User: The target is an antibiotic biosynthesis monooxygenase from Paenibacillus.

Target sequence: MYIEMLTIVVQEGFAEQVAARFTAPAEVEKAEGFLDLSVMAKRPSKGEQEVIVMIRWSSEAHWKAWEVSEPHLEGHRRERERGKPPFVVSSKSAVYAVHATKGPAGAE

Starting nanobody, numbered sequentially: QVQLQESGGGLVQPGGSLRLSCAASGSTVSRYAMGWYRQPPGKQREWVATIQPNGRLNYADSVKGRFAISRDNAKNTVYLQMNDLKPEDTAVYYCNAVKGWDSSWGQGTQVTVSS

Structure prediction before any mutation:
């Protein structure tokens, strides 16, 4: 399993806009190996709020195939032309290989 | 689709007051997160205040207690009341309307605080 994490810091009051943006119907959920997408918000602090968009992929290969796909590249072009909304303070991304997972007790 | 027009900027002495207006057309302000931003000379644009569709207000720390954002739905207008103005408040002030991930900007109005 391979995880993509987007860390987006927004002005307080805009976490719902991030959630709405990333849970709207899109091409990514149609990609082979897409497992799910979650949007998580940290408690606001000092007028800002950290929001995480976590995307789970079956494998690194599935994520790489998505990264070079035409739907993904087209989405990037549109975002570049559009620019970021003013309520976005900063954003960054990281990817992680899952080395271990633990399930609930008695589920094996 | 919403169009925004700011007004009310000008030259004011330190300690003075000014009220900015942002008149909207093409849609109703109550459907948007309405905000004020400012760009000081030679600096990046910075957030000032926001009023959400549900009426919740948020302010930058630098203006809390001095500035007040408000909305008049009947006039389709958002205001920024600026009190106890300081030289560091000198900037072009922009109105912004956010719906989802999209935003619209006004043209800006100059505020100059100078002795």

Model: Every structure and binding outcome here is a computer prediction, not a measurement.

User: What does Q52N do in the nanobody's CDR2?

Model: Predicted affinity decreases sharply. The binder's Gln52 hydrogen-bonds to the backbone of target Gly13, and with asparagine the model finds no reliable binding arrangement. The amide, one carbon shorter, may fall out of reach in this setting. The starting design remains the template.

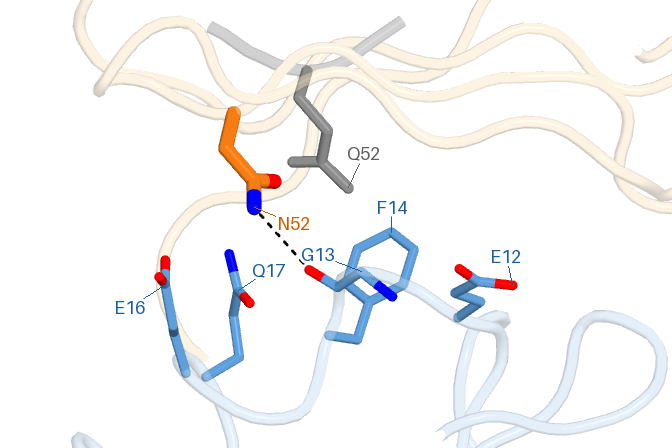
Q52N near target Gly13, Phe14 and Gln17, with the old side chain gray, the new one orange and target residues blue. Dashes in these pictures mark polar contacts in a single prediction; the discussion ignores those that don't recur across predictions.

User: And T50L+Q52N, both in CDR2?

Model: This candidate scores below the template. The binder's Thr50 originally rests against target Phe14, but the new complex is too uncertain to show what leucine does there. The loss is smaller than with Q52N alone, hinting that leucine helps. Neither substitution is kept.

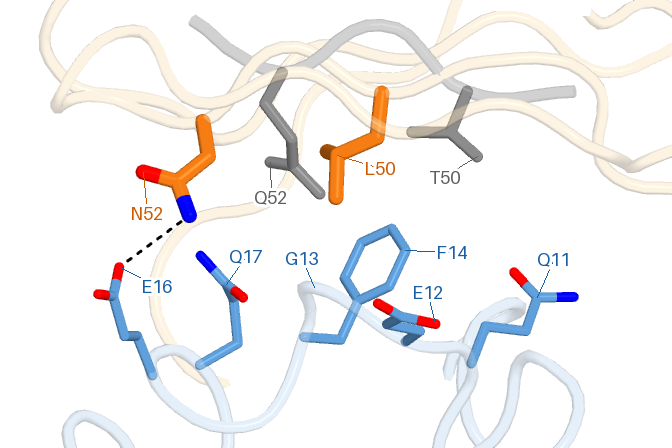
T50L and Q52N beside target Gly13, Phe14 and Gln17.

User: What about V98A+W101F+S103W in CDR3?

Model: The set is predicted to be neutral, so the template stays. Where the binder's Ser103 meets only target Pro86, tryptophan lies along Arg82 through Pro86 and makes a backbone hydrogen bond to Arg82. However, the binder's smaller Phe101 gives up target Gln17, Arg82 and Val88 while adding Phe22, and Ala98 loses target Phe14. Gains and losses may cancel.

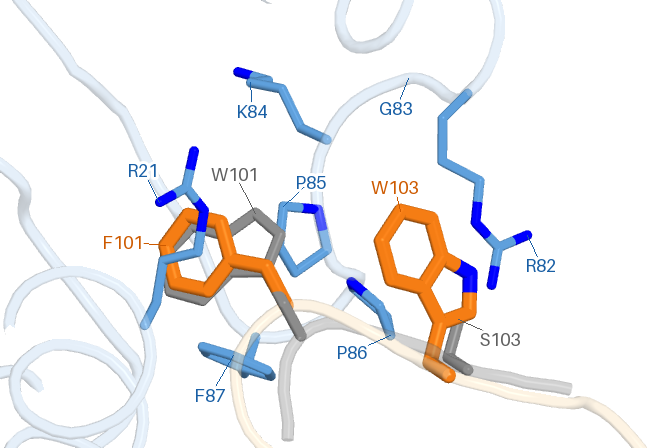
W101F and S103W with target Arg21 and the stretch from Arg82 to Phe87.

User: How does N58Y+S104Y fare?

Model: Predicted binding is about the same, and neither is adopted. In CDR2, Asn58 only grazes target Glu12, whereas tyrosine settles against Glu12 and Gly13. Position 104 in CDR3 has no lasting contact with either side chain. The added packing brings no evident gain in this pairing.

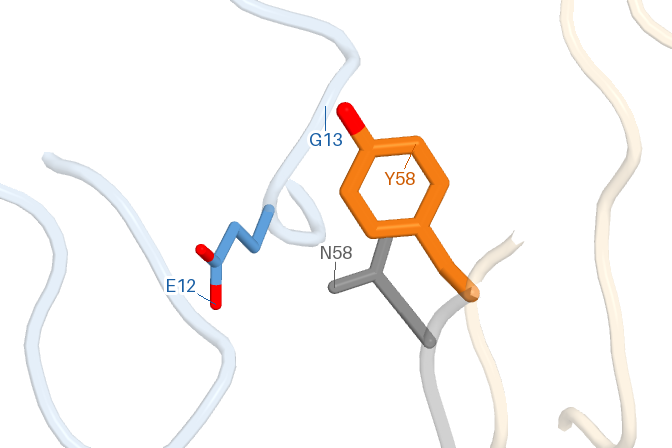
N58Y next to target Glu12 and Gly13.

User: What happens with N96F+V98A+S103W in CDR3?

Model: It comes out ahead in the prediction and becomes the template. The binder's Asn96 hardly reaches target Pro86, but phenylalanine packs against Phe14, Pro86 and Phe87, a nonpolar patch well suited to a ring. Ala98 largely withdraws from that patch, and Trp103 again covers target Arg82 through Pro86. Elsewhere, the binder's Gln52 gains a hydrogen bond to target Gln17 and its Arg56 a salt bridge to Glu16, while its Asp102 loses one to Arg82. Compared with the earlier CDR3 candidate, this one both adds Phe96 and retains Trp101, so either could explain the difference.

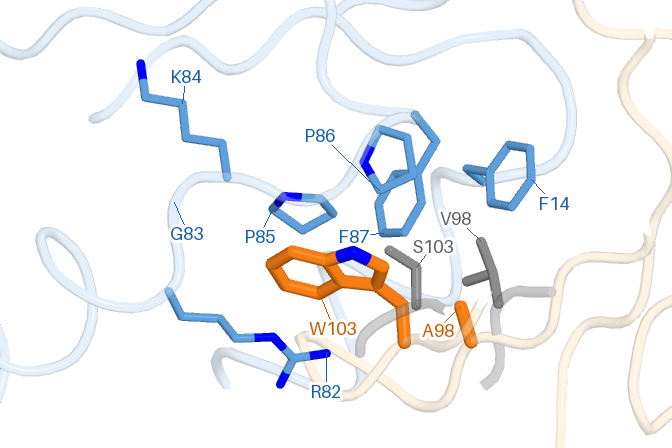
V98A and S103W with target Phe14 and Arg82 through Phe87.

User: What about P53V+R56N+G100K, across CDR2 and CDR3?

Model: The candidate is predicted to bind worse and is set aside. Val53 loses proline's faint contact with target Gln17, and Asn56 cannot keep arginine's salt bridge to Glu16. The binder's Gly100 makes a backbone hydrogen bond to target Gln17, while lysine only brushes that area. Binder hydrogen bonds to target Gln11 and Gly13 also vanish, and these polar losses probably outweigh the restored salt bridge to Arg82.

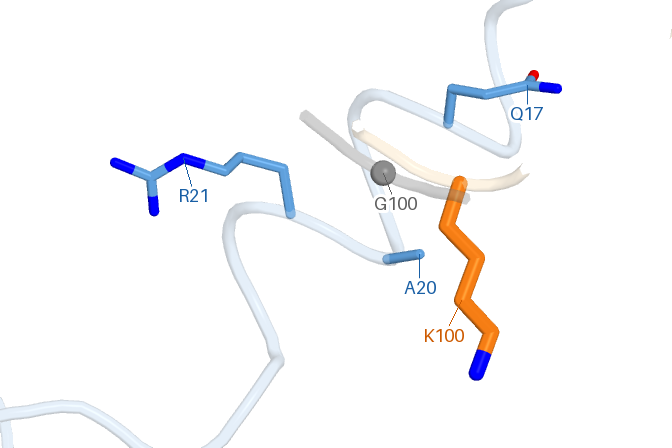
G100K near target Gln17, Ala20 and Arg21.

User: And N54D+G100P, in the same loops?

Model: It scores far below the template, with no dependable model of the complex. The binder's Asn54 sits at the edge of target Glu16, which could repel an aspartate. Proline lacks a backbone NH and restricts the loop's shape, which could disrupt Gly100's bond to target Gln17. Either might be responsible.

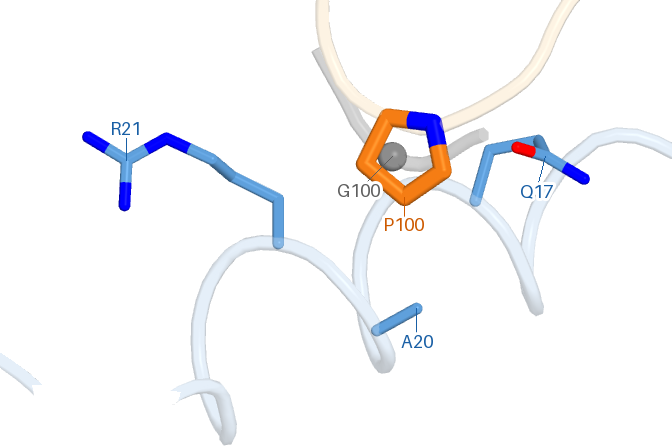
G100P beside target Gln17, Ala20 and Arg21.

User: What does N58G do alone?

Model: It is predicted to be neutral, leaving the template unchanged. Glycine removes the binder's faint contacts with target Glu12 and Gly13, which suggests that asparagine contributes little here.

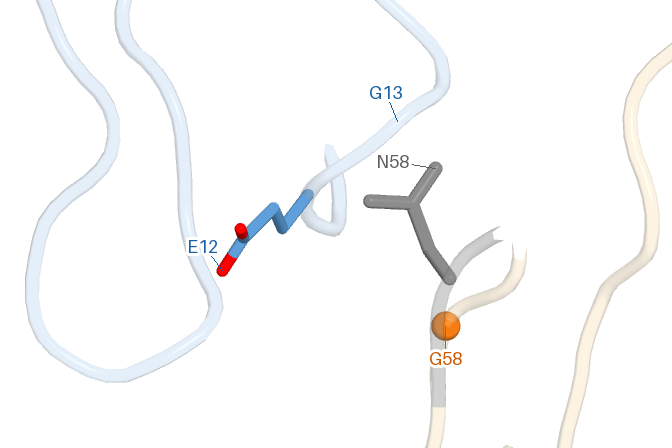
N58G by target Glu12 and Gly13.

User: How about Q52N+N58Y?

Model: Predicted affinity increases, and this pair joins the template. The binder's Asn52 keeps the hydrogen bond to the target's Gly13 backbone, though not the one to Gln17. Tyr58 turns a glancing contact with target Glu12 and Gly13 into real packing, while the binder's Arg56 loses its salt bridge. Neither substitution helps in the earlier candidates, so the benefit seems to depend on their pairing or on the remodelled CDR3.

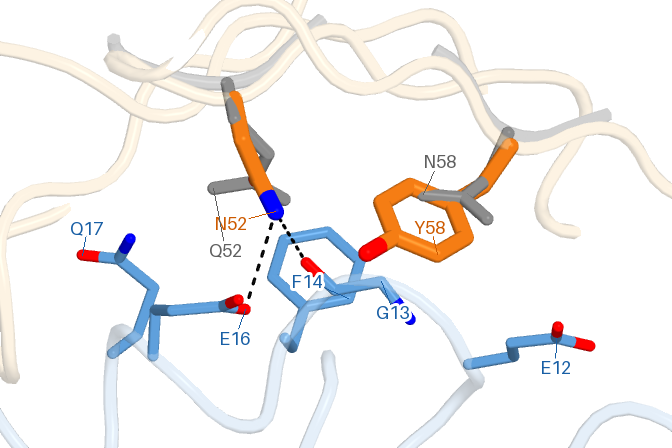
Q52N and N58Y along target Glu12, Gly13, Phe14, Glu16 and Gln17.

User: What comes of A33L+W101E+W103Y, in CDR1 and CDR3?

Model: The set is predicted to be strongly deleterious and is dropped. The binder's Glu101 forms salt bridges with target Arg21 and Arg82, but abandons tryptophan's packing on Val18, Pro85, Phe87 and Val88. Tyr103 covers less of the target's loop and loses the hydrogen bond to Arg82. Leu33 trades alanine's contact with target Gln17 for Phe14, which the binder's Phe96 loses. Charge pairing appears to be a poor replacement for buried aromatic surface.

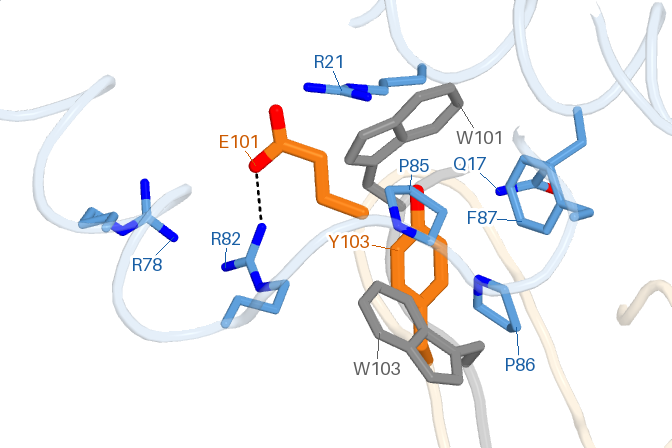
W101E and W103Y among target Arg21, Arg78, Arg82, Pro85 and Phe87.

User: And R31K+N52Q+K99E, one in each CDR?

Model: That comes out behind in the prediction, so the template holds. Binder position 31 stays clear of the target, and Gln52 bonds to the Gly13 backbone just as asparagine does. Glu99 loses lysine's light touch on target Gln17, and the binder's Ala33 and Gly100 also let go of that residue. This may explain the decline, despite a regained salt bridge to target Arg82.

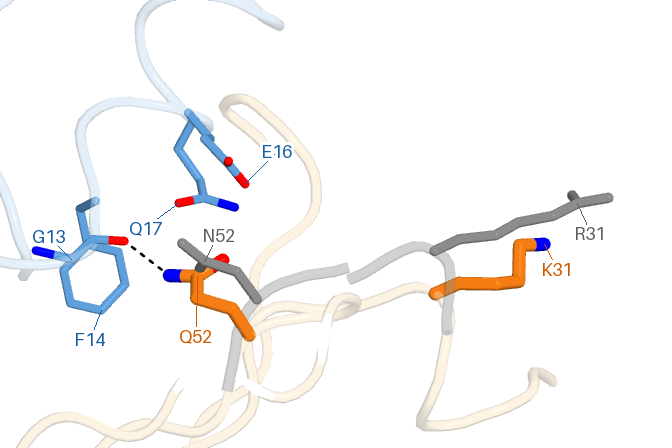
R31K and N52Q, with target Gly13, Phe14, Glu16 and Gln17.

User: What about K99T+W101D+W103H in CDR3?

Model: Predicted affinity falls steeply, and no trustworthy pose emerges. The binder's Lys99 has little contact to lose, but its two tryptophans cover target Val18, Arg21 and most of Arg82 through Val88. The smaller, more polar aspartate and histidine probably cannot replace that surface. The template stays.

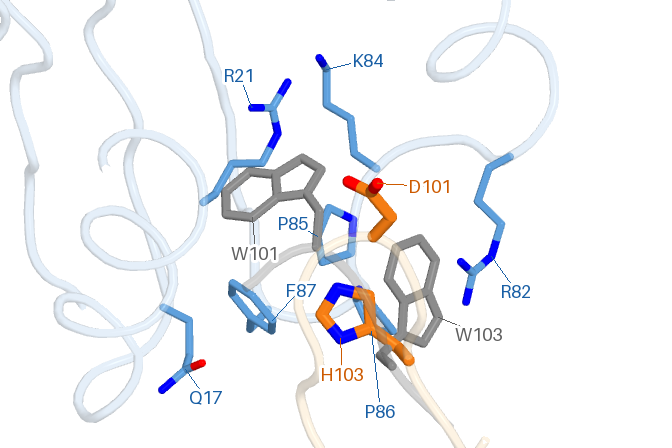
W101D and W103H laid onto the earlier design's pose, near target Arg21, Arg82, Pro85 and Phe87.

User: How does T50S+G100E+D102N do?

Model: It is predicted to bind much worse and is discarded. The binder's Ser50 still meets target Phe14, Glu100 keeps the backbone bond to Gln17, and Asn102 skims Arg82 as aspartate does. Only the contact between binder Ala33 and target Gln17 disappears, so the contacts do not explain a loss this large.

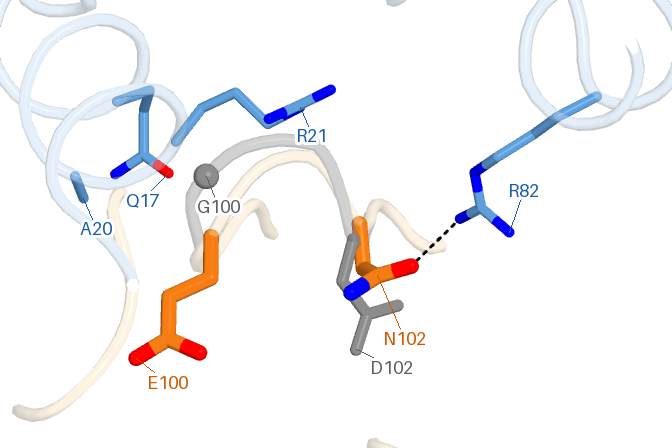
G100E and D102N near target Gln17, Ala20, Arg21 and Arg82.

User: What does G100F do by itself?

Model: It scores far below the template, which stands. The binder's Phe100 retains the backbone bond to target Gln17 and packs against Val18, Arg21, Pro85, Phe87 and Val88. That is the site its neighbour Trp101 occupies, and the tryptophan loses target Val18, Phe87 and Val88 while gaining Arg82. The new ring seems to displace a better one. Every candidate replacing Gly100 falls behind, so glycine's small size or flexibility may matter.

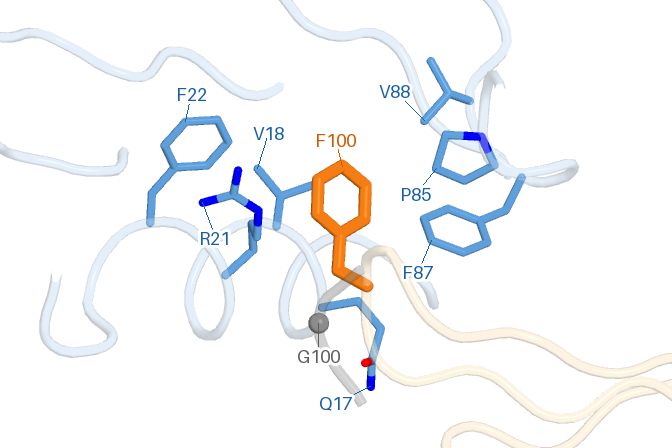
G100F among target Gln17, Val18, Arg21, Phe22, Pro85, Phe87 and Val88.

User: And R31D+A33N+A98G, in CDR1 and CDR3?

Model: Predicted affinity decreases greatly, and none is retained. Binder position 31 still makes no steady contact. Where Ala33 simply rests on target Gln17, asparagine hydrogen-bonds to Gln17 and the Gly13 backbone and touches Phe14. But the binder's Asn52 loses its own bond to Gly13, and Gly98 loses alanine's packing on target Phe87. The new bonds may merely compete with existing ones.

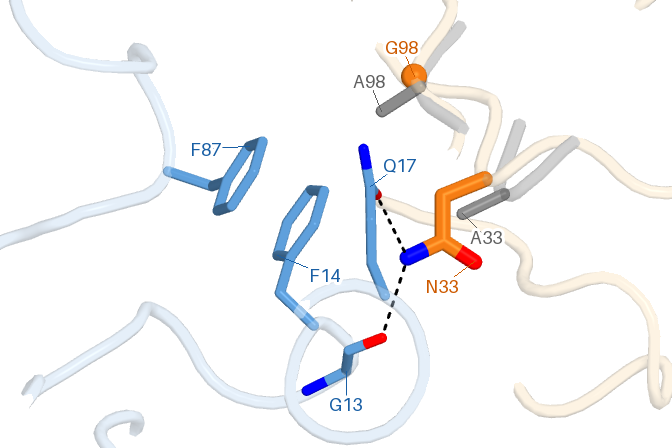
A33N and A98G with target Gly13, Phe14, Gln17 and Phe87.

User: What about A33L+F96R?

Model: The pair comes out far behind in the prediction, without a credible bound structure, and is dropped. Arginine would put a charge where the binder's Phe96 meets target Phe14, Pro86 and Phe87, and leucine may crowd Ala33's spot beside target Gln17. Their effects cannot be separated.

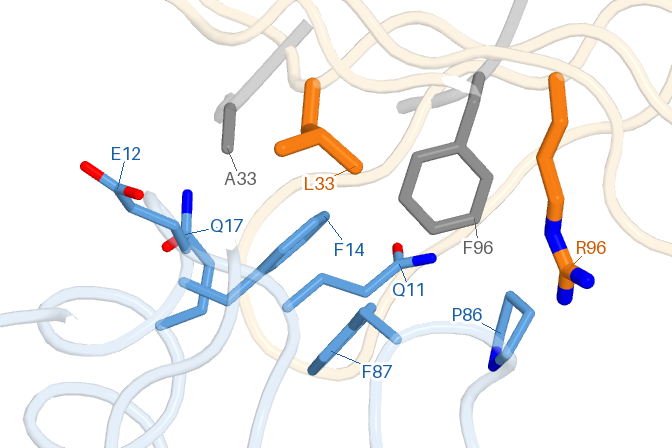
A33L and F96R near target Phe14, Gln17, Pro86 and Phe87.

User: How does Y58M fare?

Model: It is predicted to be deleterious, so tyrosine stays. Methionine keeps contact with target Glu12 but loses Gly13. A flat ring probably lies better than a flexible chain over the backbone that glycine leaves exposed.

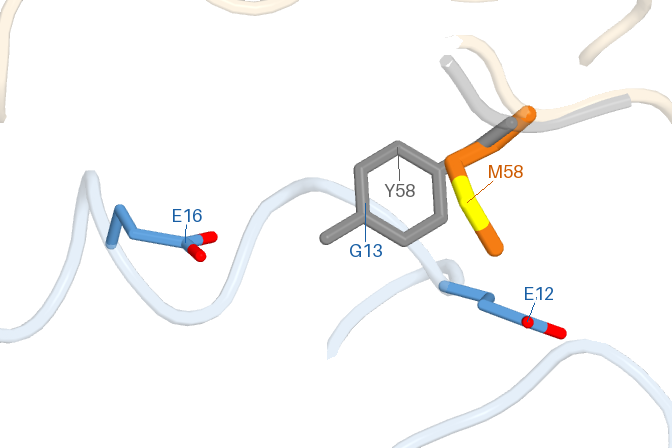
Y58M beside target Glu12, Gly13 and Glu16.

User: And T50L alone?

Model: It is predicted to bind better and becomes the template. The binder's Thr50 touches target Phe14, while leucine reaches both Phe14 and Gly13. A larger nonpolar side chain plausibly fills this space more fully, even though the binder's Ala98 loses contact with target Phe87.

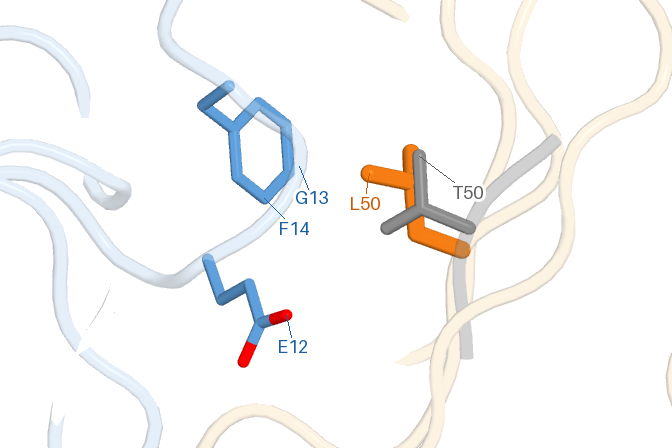
T50L against target Glu12, Gly13 and Phe14.

User: Which design is best overall?

Model: The one carrying T50L+Q52N+N58Y+N96F+V98A+S103W. It is predicted to bind far better than the starting nanobody, and its interface is modelled with confidence.

Its sequence is: QVQLQESGGGLVQPGGSLRLSCAASGSTVSRYAMGWYRQPPGKQREWVALINPNGRLYYADSVKGRFAISRDNAKNTVYLQMNDLKPEDTAVYYCFAAKGWDWSWGQGTQVTVSS

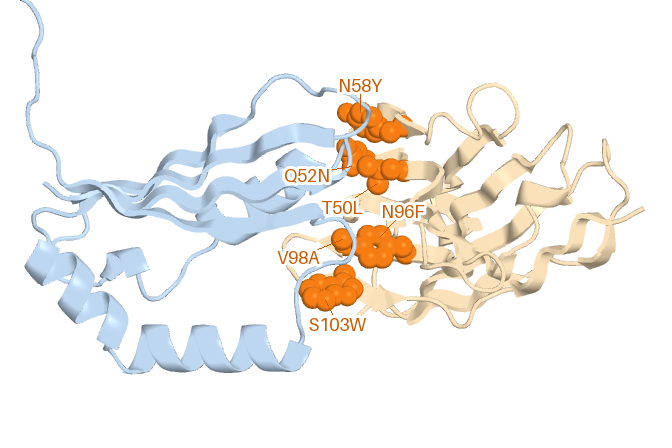
The whole final complex, with the target pale blue, the binder pale orange and side chains that differ from the start as orange spheres.

User: What does this target want from a binder?

Model: The predictions favor aromatic cover from CDR3. The binder's Trp101 fills the site lined by target Val18, Arg21, Phe22, Pro85, Phe87 and Val88. Its Trp103 follows the target's Arg82 to Pro86 loop, and its Phe96 bridges target Phe14, Pro86 and Phe87. Framework residues Tyr37 and Trp105 also rest on target Pro86, and Trp47 on Gln11.

In CDR2, they favor nonpolar Leu50 against target Gly13 and Phe14, the flat ring of Tyr58 over Glu12 and Gly13, and an amide at 52 bonding to the Gly13 backbone, with asparagine preferred only in the later setting. Beside target Gln17, they favor keeping the binder's Ala33 and Gly100 small.

They disfavor trading the central aromatics for charged residues, even when salt bridges form, and adding side chains that compete for a site another binder residue already fills.